The target is a DUF6488 family protein from Cellvibrio.

Target sequence: MKNPIFALLFGLLSGVTSVIAHEGHDHSYITETSAVDVAKNYSIQLTSTKGEFEVDSLPESWREVSTKNAKLHENGDGYYIVAVENAKEQKTLYVLMTSNGDVYGANFTGEFAILKR

Starting nanobody, numbered sequentially rather than by an antibody scheme: QVQLVESGGGLVQPGGSLRLSCAASGSDFRVLEMGWYRQAPGEQRESVASMNYYGKAKYADSVKGRFTISRDNAKNTVALQMNSLKPEDTAVYYCHAEVLEPHGSEDYWGQGTQVTVSS

A model of the two together, with the target as the first chain:
């Protein structure tokens, strides 16, 4: 058995929708540390891949962000919001994800309409 | 405890149209994504179309240009307009929703509605 922590993190971090079907609808909660990594990786992804939410793309300077630039902003019921800071752009990207690590929102305000009742 | 209520299936001739509808109801929930899956006899259930909260749609290649998904976030409803129907579209169609609840995200399924395309 390879490292079970790595395997769990790999499964969550893979985020590849085409390969996750094997788990069906099992939802493993990720740690706050993993949520920070998910958000940081998502911000880097937006430098090369068009986003599906409120932010379409980010400038190349976002490729230099690391986990040191990201911190948990909110730990809500069933979700995380992580703030990813980029001092060069003087902007903070807020990334909304489920507690399973699936990204469902990103914006520069930290306010998500999907969470309002 | 979210319930998905589907409608709109039926029998139609090739080239015809049908509109499927689905509404999510319950308490203390938020819908992250809604969509439609289908399953024909002897086949695996497959994704047909989905739409996220921000209106981004995804379609199976086999239905692109013929099916249109739409969603009303305020009513938590999703619809599938199916045009130019083919016998190959014959299946049970299931509404799907990914829902954020206080204790995490959950997948919910409707009971399924039969669509039959036959002369």

Every structure and outcome here is a computed prediction, not a laboratory measurement.

## Mutant 1

Q: The binder's E98, in CDR3, packs against and hydrogen-bonds to target Y104, but lies near the like-charged target D102. Would E98T be a step backward?

A: No, a predicted step forward, and this becomes the parent sequence. Threonine only grazes target Y104, so the glutamate's charge probably cost more than its contacts repaid.

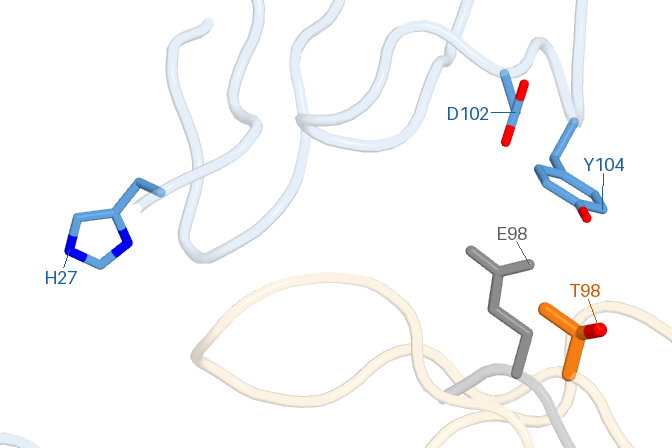
E98T near target D102 and Y104, with the old side chain gray, the new one orange and target residues blue. The close-ups each come from a single predicted structure, whose polar contacts are dashed; some don't hold up in repeat predictions, and the text doesn't count them.

## Mutant 2

Q: Binder Y54, in CDR2, rests on target F53 and E54 and hydrogen-bonds to the latter, while binder G104, in CDR3, brushes target G78. Is it true that Y54L+G104P would leave binding unaffected?

A: No, predicted binding drops sharply, and no reliable pose emerges. Leucine lacks the ring and hydroxyl, and proline restricts the backbone; either could be responsible.

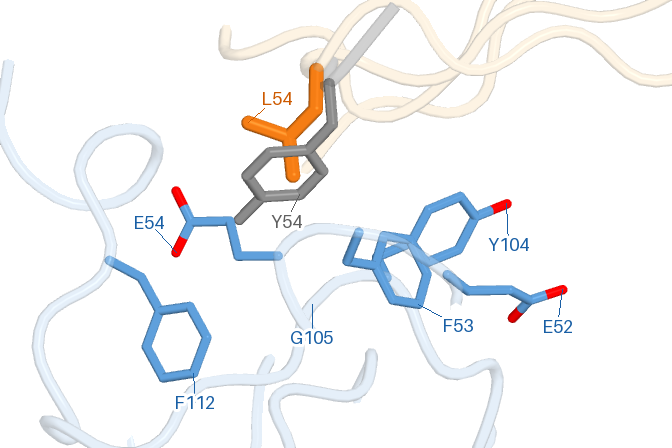
Y54L beside target F53 and E54.

## Mutant 3

Q: Binder E33, in CDR1, has no lasting target contact, and binder P102, in CDR3, skims target D77 and G78. If the parent sequence acquires E33D+P102Y, which way does binding move?

A: Far downward, the prediction says, with no trustworthy placement. Tyrosine may crowd the target loop, but its effect cannot be separated from the aspartate's.

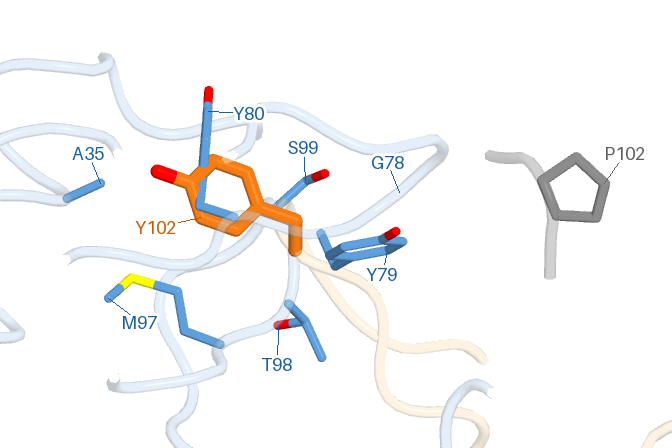
P102Y near target G78, Y79 and Y80.

## Mutant 4

Q: Binder L32, in CDR1, nestles against target Y104 and I114, and binder T98 grazes that same tyrosine. Does L32R+T98I help or hurt?

A: It is predicted to hurt badly, leaving the complex uncertain. A long, charged arginine plausibly suits this nonpolar patch poorly, though the isoleucine may contribute.

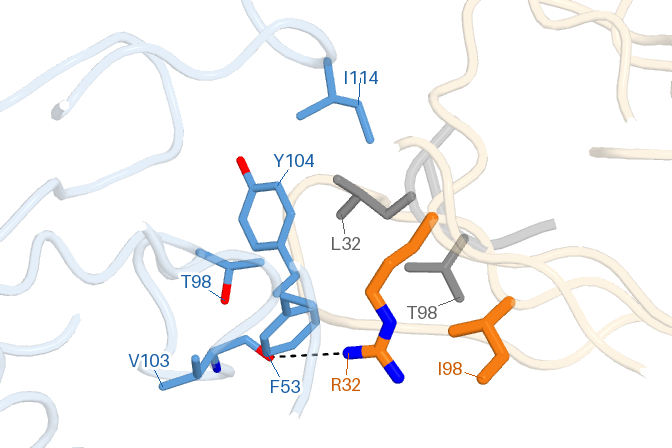
L32R+T98I near target Y104 and I114.

## Mutant 5

Q: Binder L32 lies against target Y104 and I114. How does L32Y change affinity?

A: It greatly lowers predicted affinity, and no dependable pose is found. A single replacement suffices here, suggesting that the spot is closely fitted to leucine's size and shape.

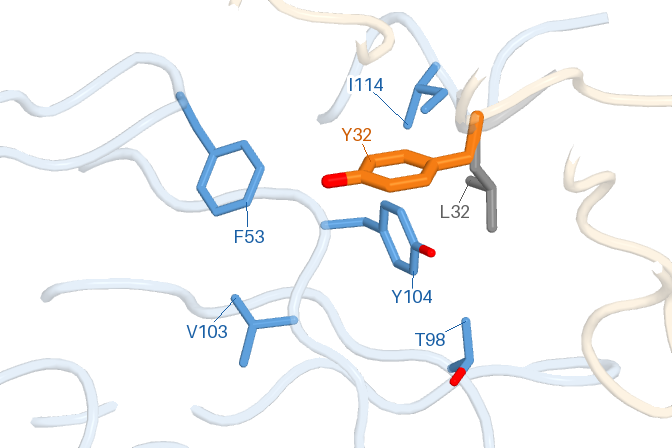
L32Y near target Y104 and I114.

## Mutant 6

Q: Binder Y53, in CDR2, covers target A113 and I114, while binder P102 skims target D77 and G78. Does Y53I+P102G affect how the binder binds?

A: It seems to: modelled binding weakens greatly, with no convincing pose. Losing the broad ring over the target helix could matter, as could loosening CDR3.

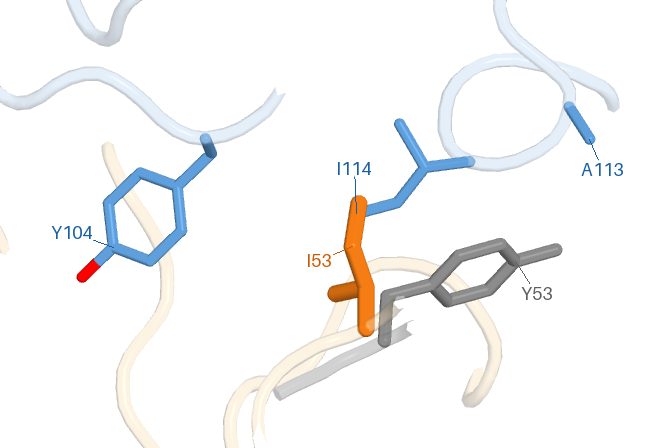
Y53I beside target A113 and I114.

## Mutant 7

Q: In CDR2, binder N52 hydrogen-bonds to the backbone of target E52, and binder K58 forms a salt bridge with that glutamate. Would N52I+K58N be a step backward?

A: Yes, predicted binding worsens considerably. The isoleucine meets target Y104, the asparagine finds no steady partner, and the binder shifts, losing the L32 contact with target I114 and the Y54 hydrogen bond. New contacts with target F112 and I114 apparently cannot make up for releasing target E52.

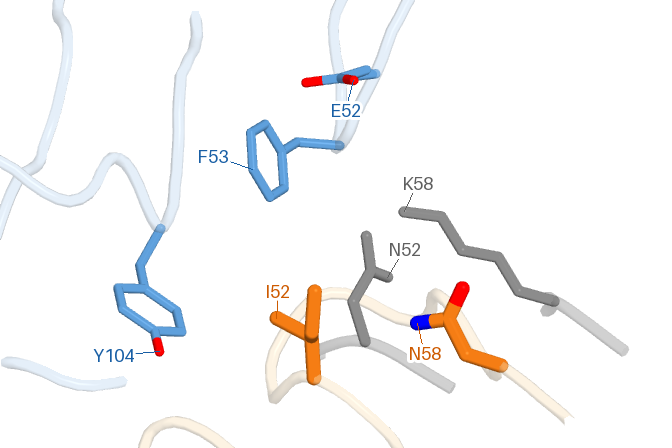
N52I+K58N near target E52, F53 and Y104.

## Mutant 8

Q: Binder Y54 packs against target F53 and E54 and hydrogen-bonds to the glutamate. Is it true that Y54V would leave binding unaffected?

A: No, binding is expected to drop. Valine keeps target F53 but loses target E54. Nearby contacts rearrange, with binder L32 leaving target I114 and binder Y53 leaving target A113. Tyrosine's long ring and hydroxyl probably help seat the whole region.

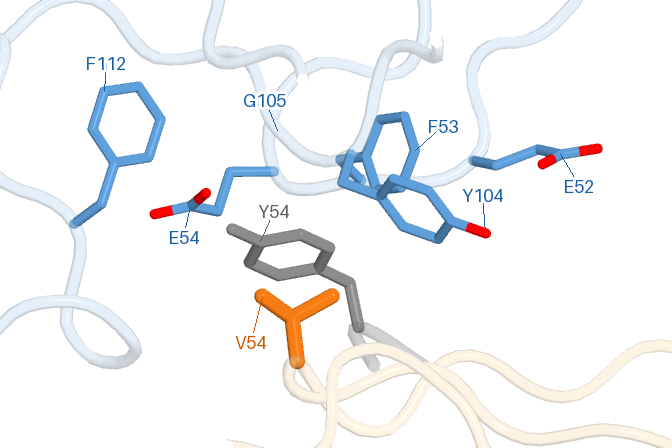
Y54V beside target F53 and E54.

## Mutant 9

Q: Binder N52 hydrogen-bonds to the target E52 backbone, and binder Y53 covers target A113 and I114. If the parent sequence acquires N52K+Y53M, which way does binding move?

A: Downward, according to the prediction. Lysine forms a salt bridge with target E52 and lies along target F53 and Y104, while methionine keeps only target I114. The pose shifts, moving binder Y54 from target F53 and E54 to G105 and F112, which may outweigh the new salt bridge.

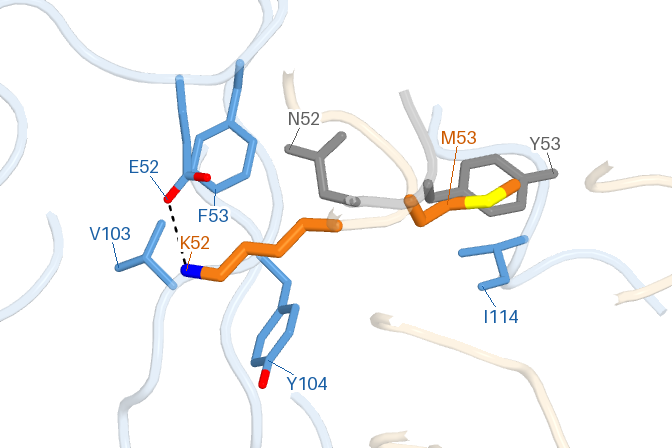
N52K+Y53M near target E52, F53 and I114.

## Mutant 10

Q: Binder R30, in CDR1, hydrogen-bonds to the target L115 backbone and leans on target L115 and the like-charged R117. Binder S105, in CDR3, rests on target T98. Does R30I+S105G help or hurt?

A: It is predicted to help, and becomes the parent sequence. Isoleucine packs against target I114 and L115, the glycine backbone hydrogen-bonds to target N100, and binder L100 gains contact with target G78. Trading repulsion for nonpolar packing could explain the gain, as could a better-settled CDR3.

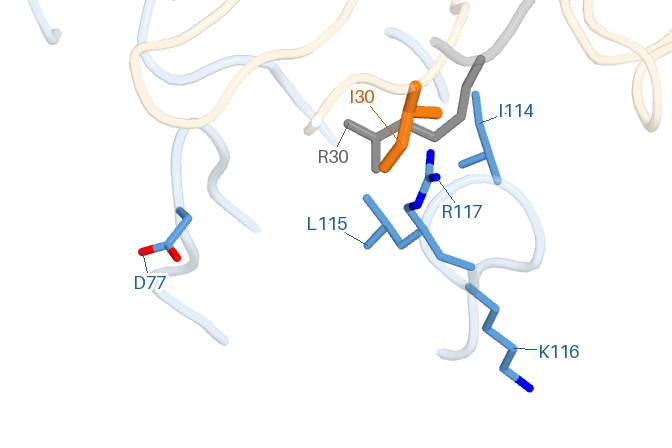
R30I near target I114, L115 and R117.

## Mutant 11

Q: Binder T98 lightly touches target Y104. How does the reversion T98E change affinity?

A: It lowers predicted affinity. Glutamate regains its packing and hydrogen bond with target Y104, and the pose shifts. As in mutant 1, the extra contacts probably fail to repay placing a charge in the interface.

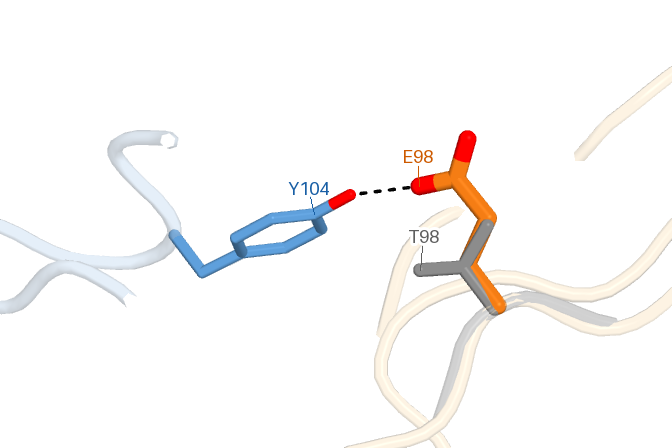
T98E beside target Y104.

## Mutant 12

Q: Binder V31, in CDR1, only brushes target I114. Does V31L affect binding?

A: It seems to: computed binding weakens greatly. Leucine touches just as lightly, but the binder moves, and its Y53 and L100 lose target A113 and G78, respectively. Direct contacts do not explain this; valine may help shape CDR1.

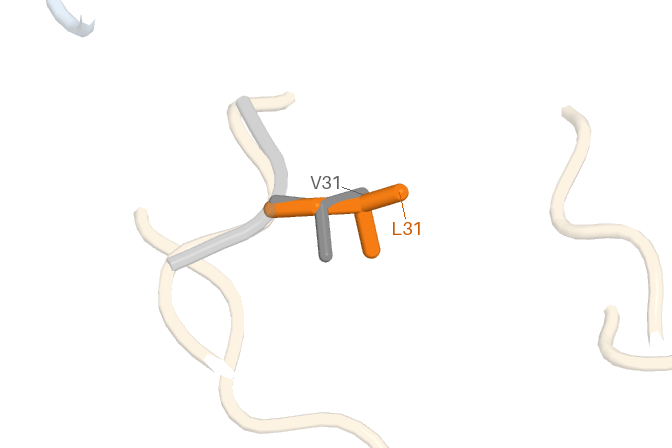
V31L, with no target residue close enough to be drawn.

## Mutant 13

Q: Binder Y53 covers target A113 and I114, and binder G104 skims target G78, S99 and N100. Would Y53G+G104S be a step backward?

A: Yes, predicted binding worsens drastically, and no credible pose remains. Removing the ring may uncover the target helix, while serine may hinder a CDR3 turn that needs glycine.

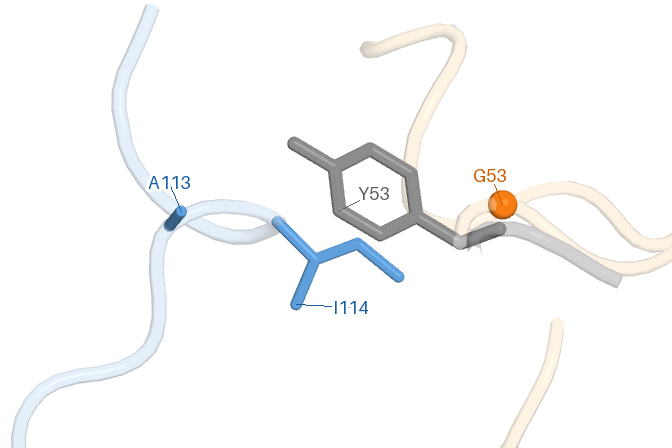
Y53G near target A113 and I114.

## Mutant 14

Q: Binder L32 contacts target Y104 and I114, while binder Y54 rests on target F53 and E54, hydrogen-bonding to the latter. Is it true that L32F+Y54E would leave binding unaffected?

A: No, modelled binding falls steeply. Phenylalanine keeps leucine's partners and adds target T98, while the new glutamate touches target F53 and hydrogen-bonds to the target E54 backbone. The pose shifts. Extra bulk at binder position 32 or an acid beside an acidic target loop could each be at fault.

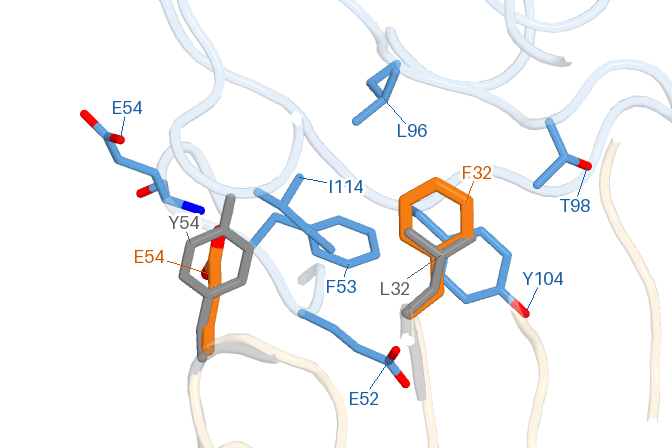
L32F+Y54E near target F53, E54, Y104 and I114.

## Mutant 15

Q: In CDR3, binder L100 packs against target G78, Y79 and T98, and the binder P102 backbone hydrogen-bonds to target Y29 and the G78 backbone. If the parent sequence acquires L100M+P102L, which way does binding move?

A: Far downward, the prediction says. Methionine exchanges target T98 for L115, the new leucine keeps both hydrogen bonds and adds target D77, and the pose shifts. These contacts do not explain so large a loss.

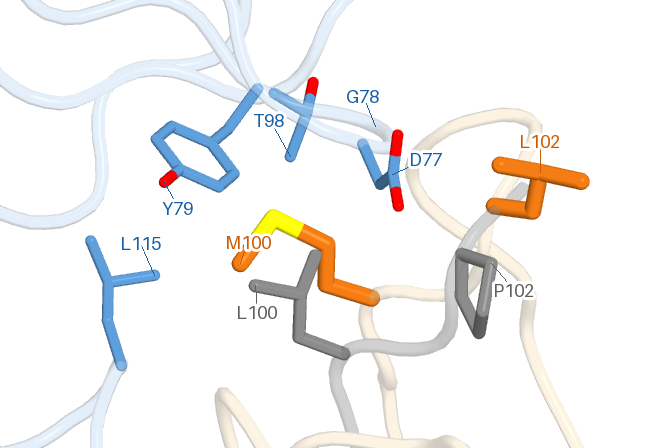
L100M+P102L near target D77, G78, Y79 and L115.

## Mutant 16

Q: Binder I30 lies against target I114 and L115, and binder L32 against target Y104 and I114. Does I30T+L32I help or hurt?

A: It is predicted to hurt severely, with no reliable complex. Threonine offers less nonpolar surface and isoleucine branches differently from leucine, so either might spoil the fit around target I114.

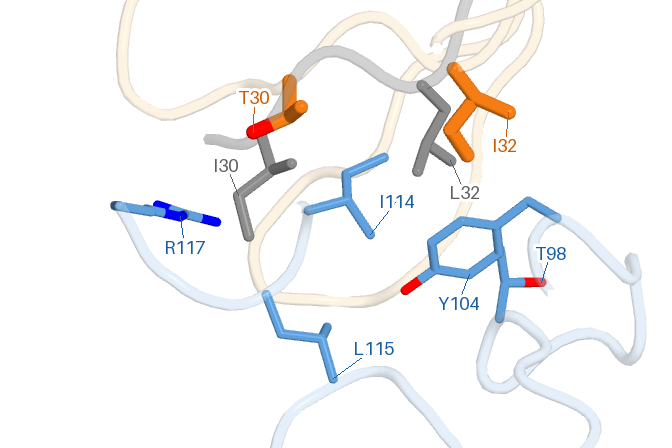
I30T+L32I near target Y104, I114 and L115.

## Mutant 17

Q: Binder H96, at the base of CDR3, has no lasting target contact. How does H96S change affinity?

A: It leaves predicted affinity about unchanged, and the parent sequence is kept. Although the pose shifts, serine also stays clear of the target, which probably explains the tolerance.

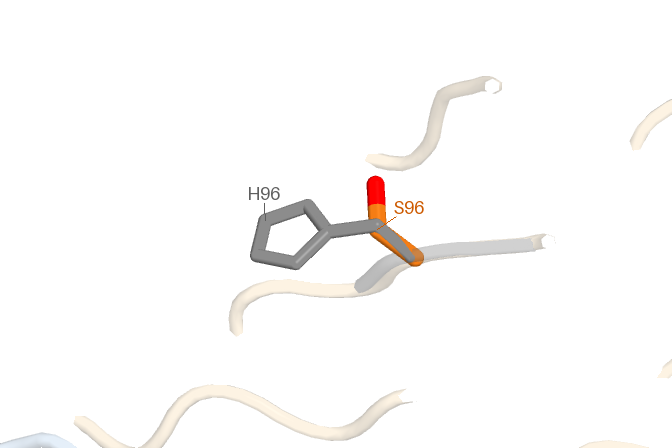
H96S, with no target residue close enough to be drawn.

## Mutant 18

Q: Binder V31 brushes target I114, and binder Y54 packs against target F53 and E54, hydrogen-bonding to the latter. Does V31I+Y54N affect binding?

A: It seems to: predicted binding weakens greatly. Isoleucine still only brushes target I114, and asparagine hardly reaches target F53 and E54. Binder K58 and H103 gain packing on target E52 and Y29, respectively. The lost tyrosine is a likely cause, though position 31 has also proved sensitive.

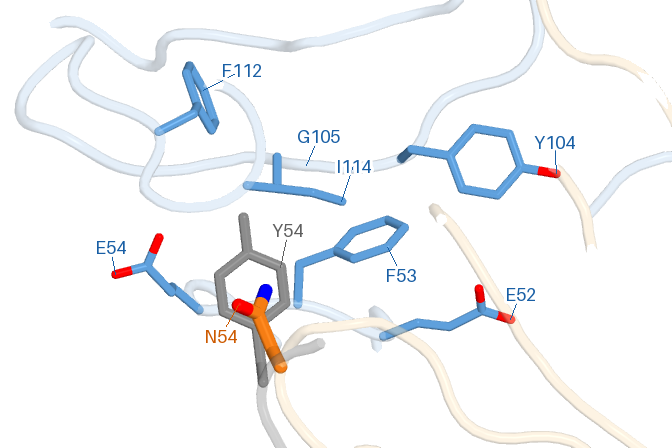
Y54N near target F53 and E54.

## Mutant 19

Q: Binder F29, in CDR1, has no lasting target contact, and the binder P102 backbone hydrogen-bonds to target Y29 and G78. Would F29L+P102S be a step backward?

A: No, a predicted step forward, and this becomes the parent sequence. Leucine stays off the target, and serine keeps only the bond to target Y29. The pose shifts, binder D28 packs against target R117, and the binder G104 backbone hydrogen-bonds to target S99. Either replacement may let its loop settle better.

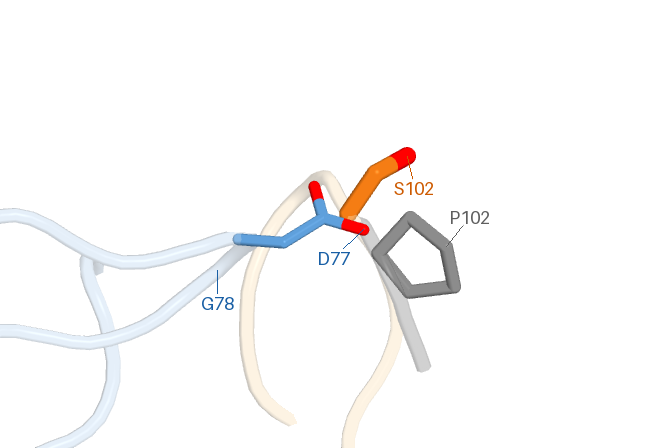
P102S near target D77 and G78.

## What the predictions favor

The best design overall is mutant 19, carrying F29L+R30I+E98T+P102S+S105G. It has a confidently modelled interface and is predicted to bind far better than the starting nanobody.

Final sequence: QVQLVESGGGLVQPGGSLRLSCAASGSDLIVLEMGWYRQAPGEQRESVASMNYYGKAKYADSVKGRFTISRDNAKNTVALQMNSLKPEDTAVYYCHATVLESHGGEDYWGQGTQVTVSS

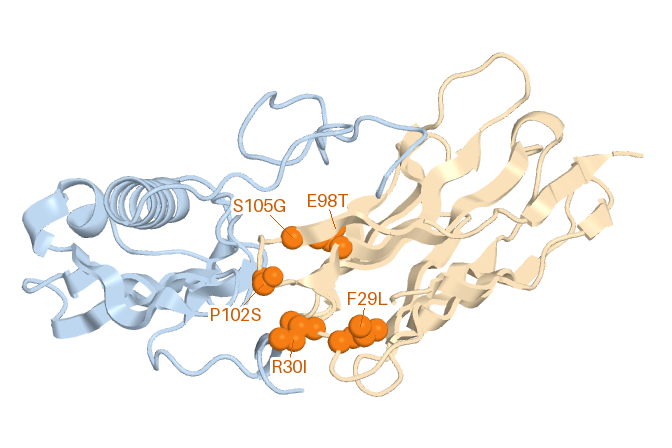
The final complex, with the target pale blue, the binder pale orange and side chains that differ from the start as orange spheres.

The predictions favor closely fitted nonpolar side chains over target Y104, A113, I114 and L115: isoleucine at binder position 30, leucine at 32 and tyrosine at 53. The evidence for 30 and 53 comes only from paired replacements. At the target's E52–E54 loop, they favor binder Y54 for both packing and hydrogen bonding, with N52 and K58 holding target E52.

In CDR3, they favor a small, neutral threonine at 98 and keeping L100 against target G78, Y79 and T98. Binder S102, G104 and G105 supply backbone hydrogen bonds to target Y29, S99 and N100, respectively, though none was tested alone.

They disfavor glutamate at binder position 98, aromatic bulk at 32, a larger side chain at 31 and loss of the tyrosine at 54. An added hydrogen bond or salt bridge is no guarantee of better predicted binding, especially when it comes with a shift that displaces these contacts.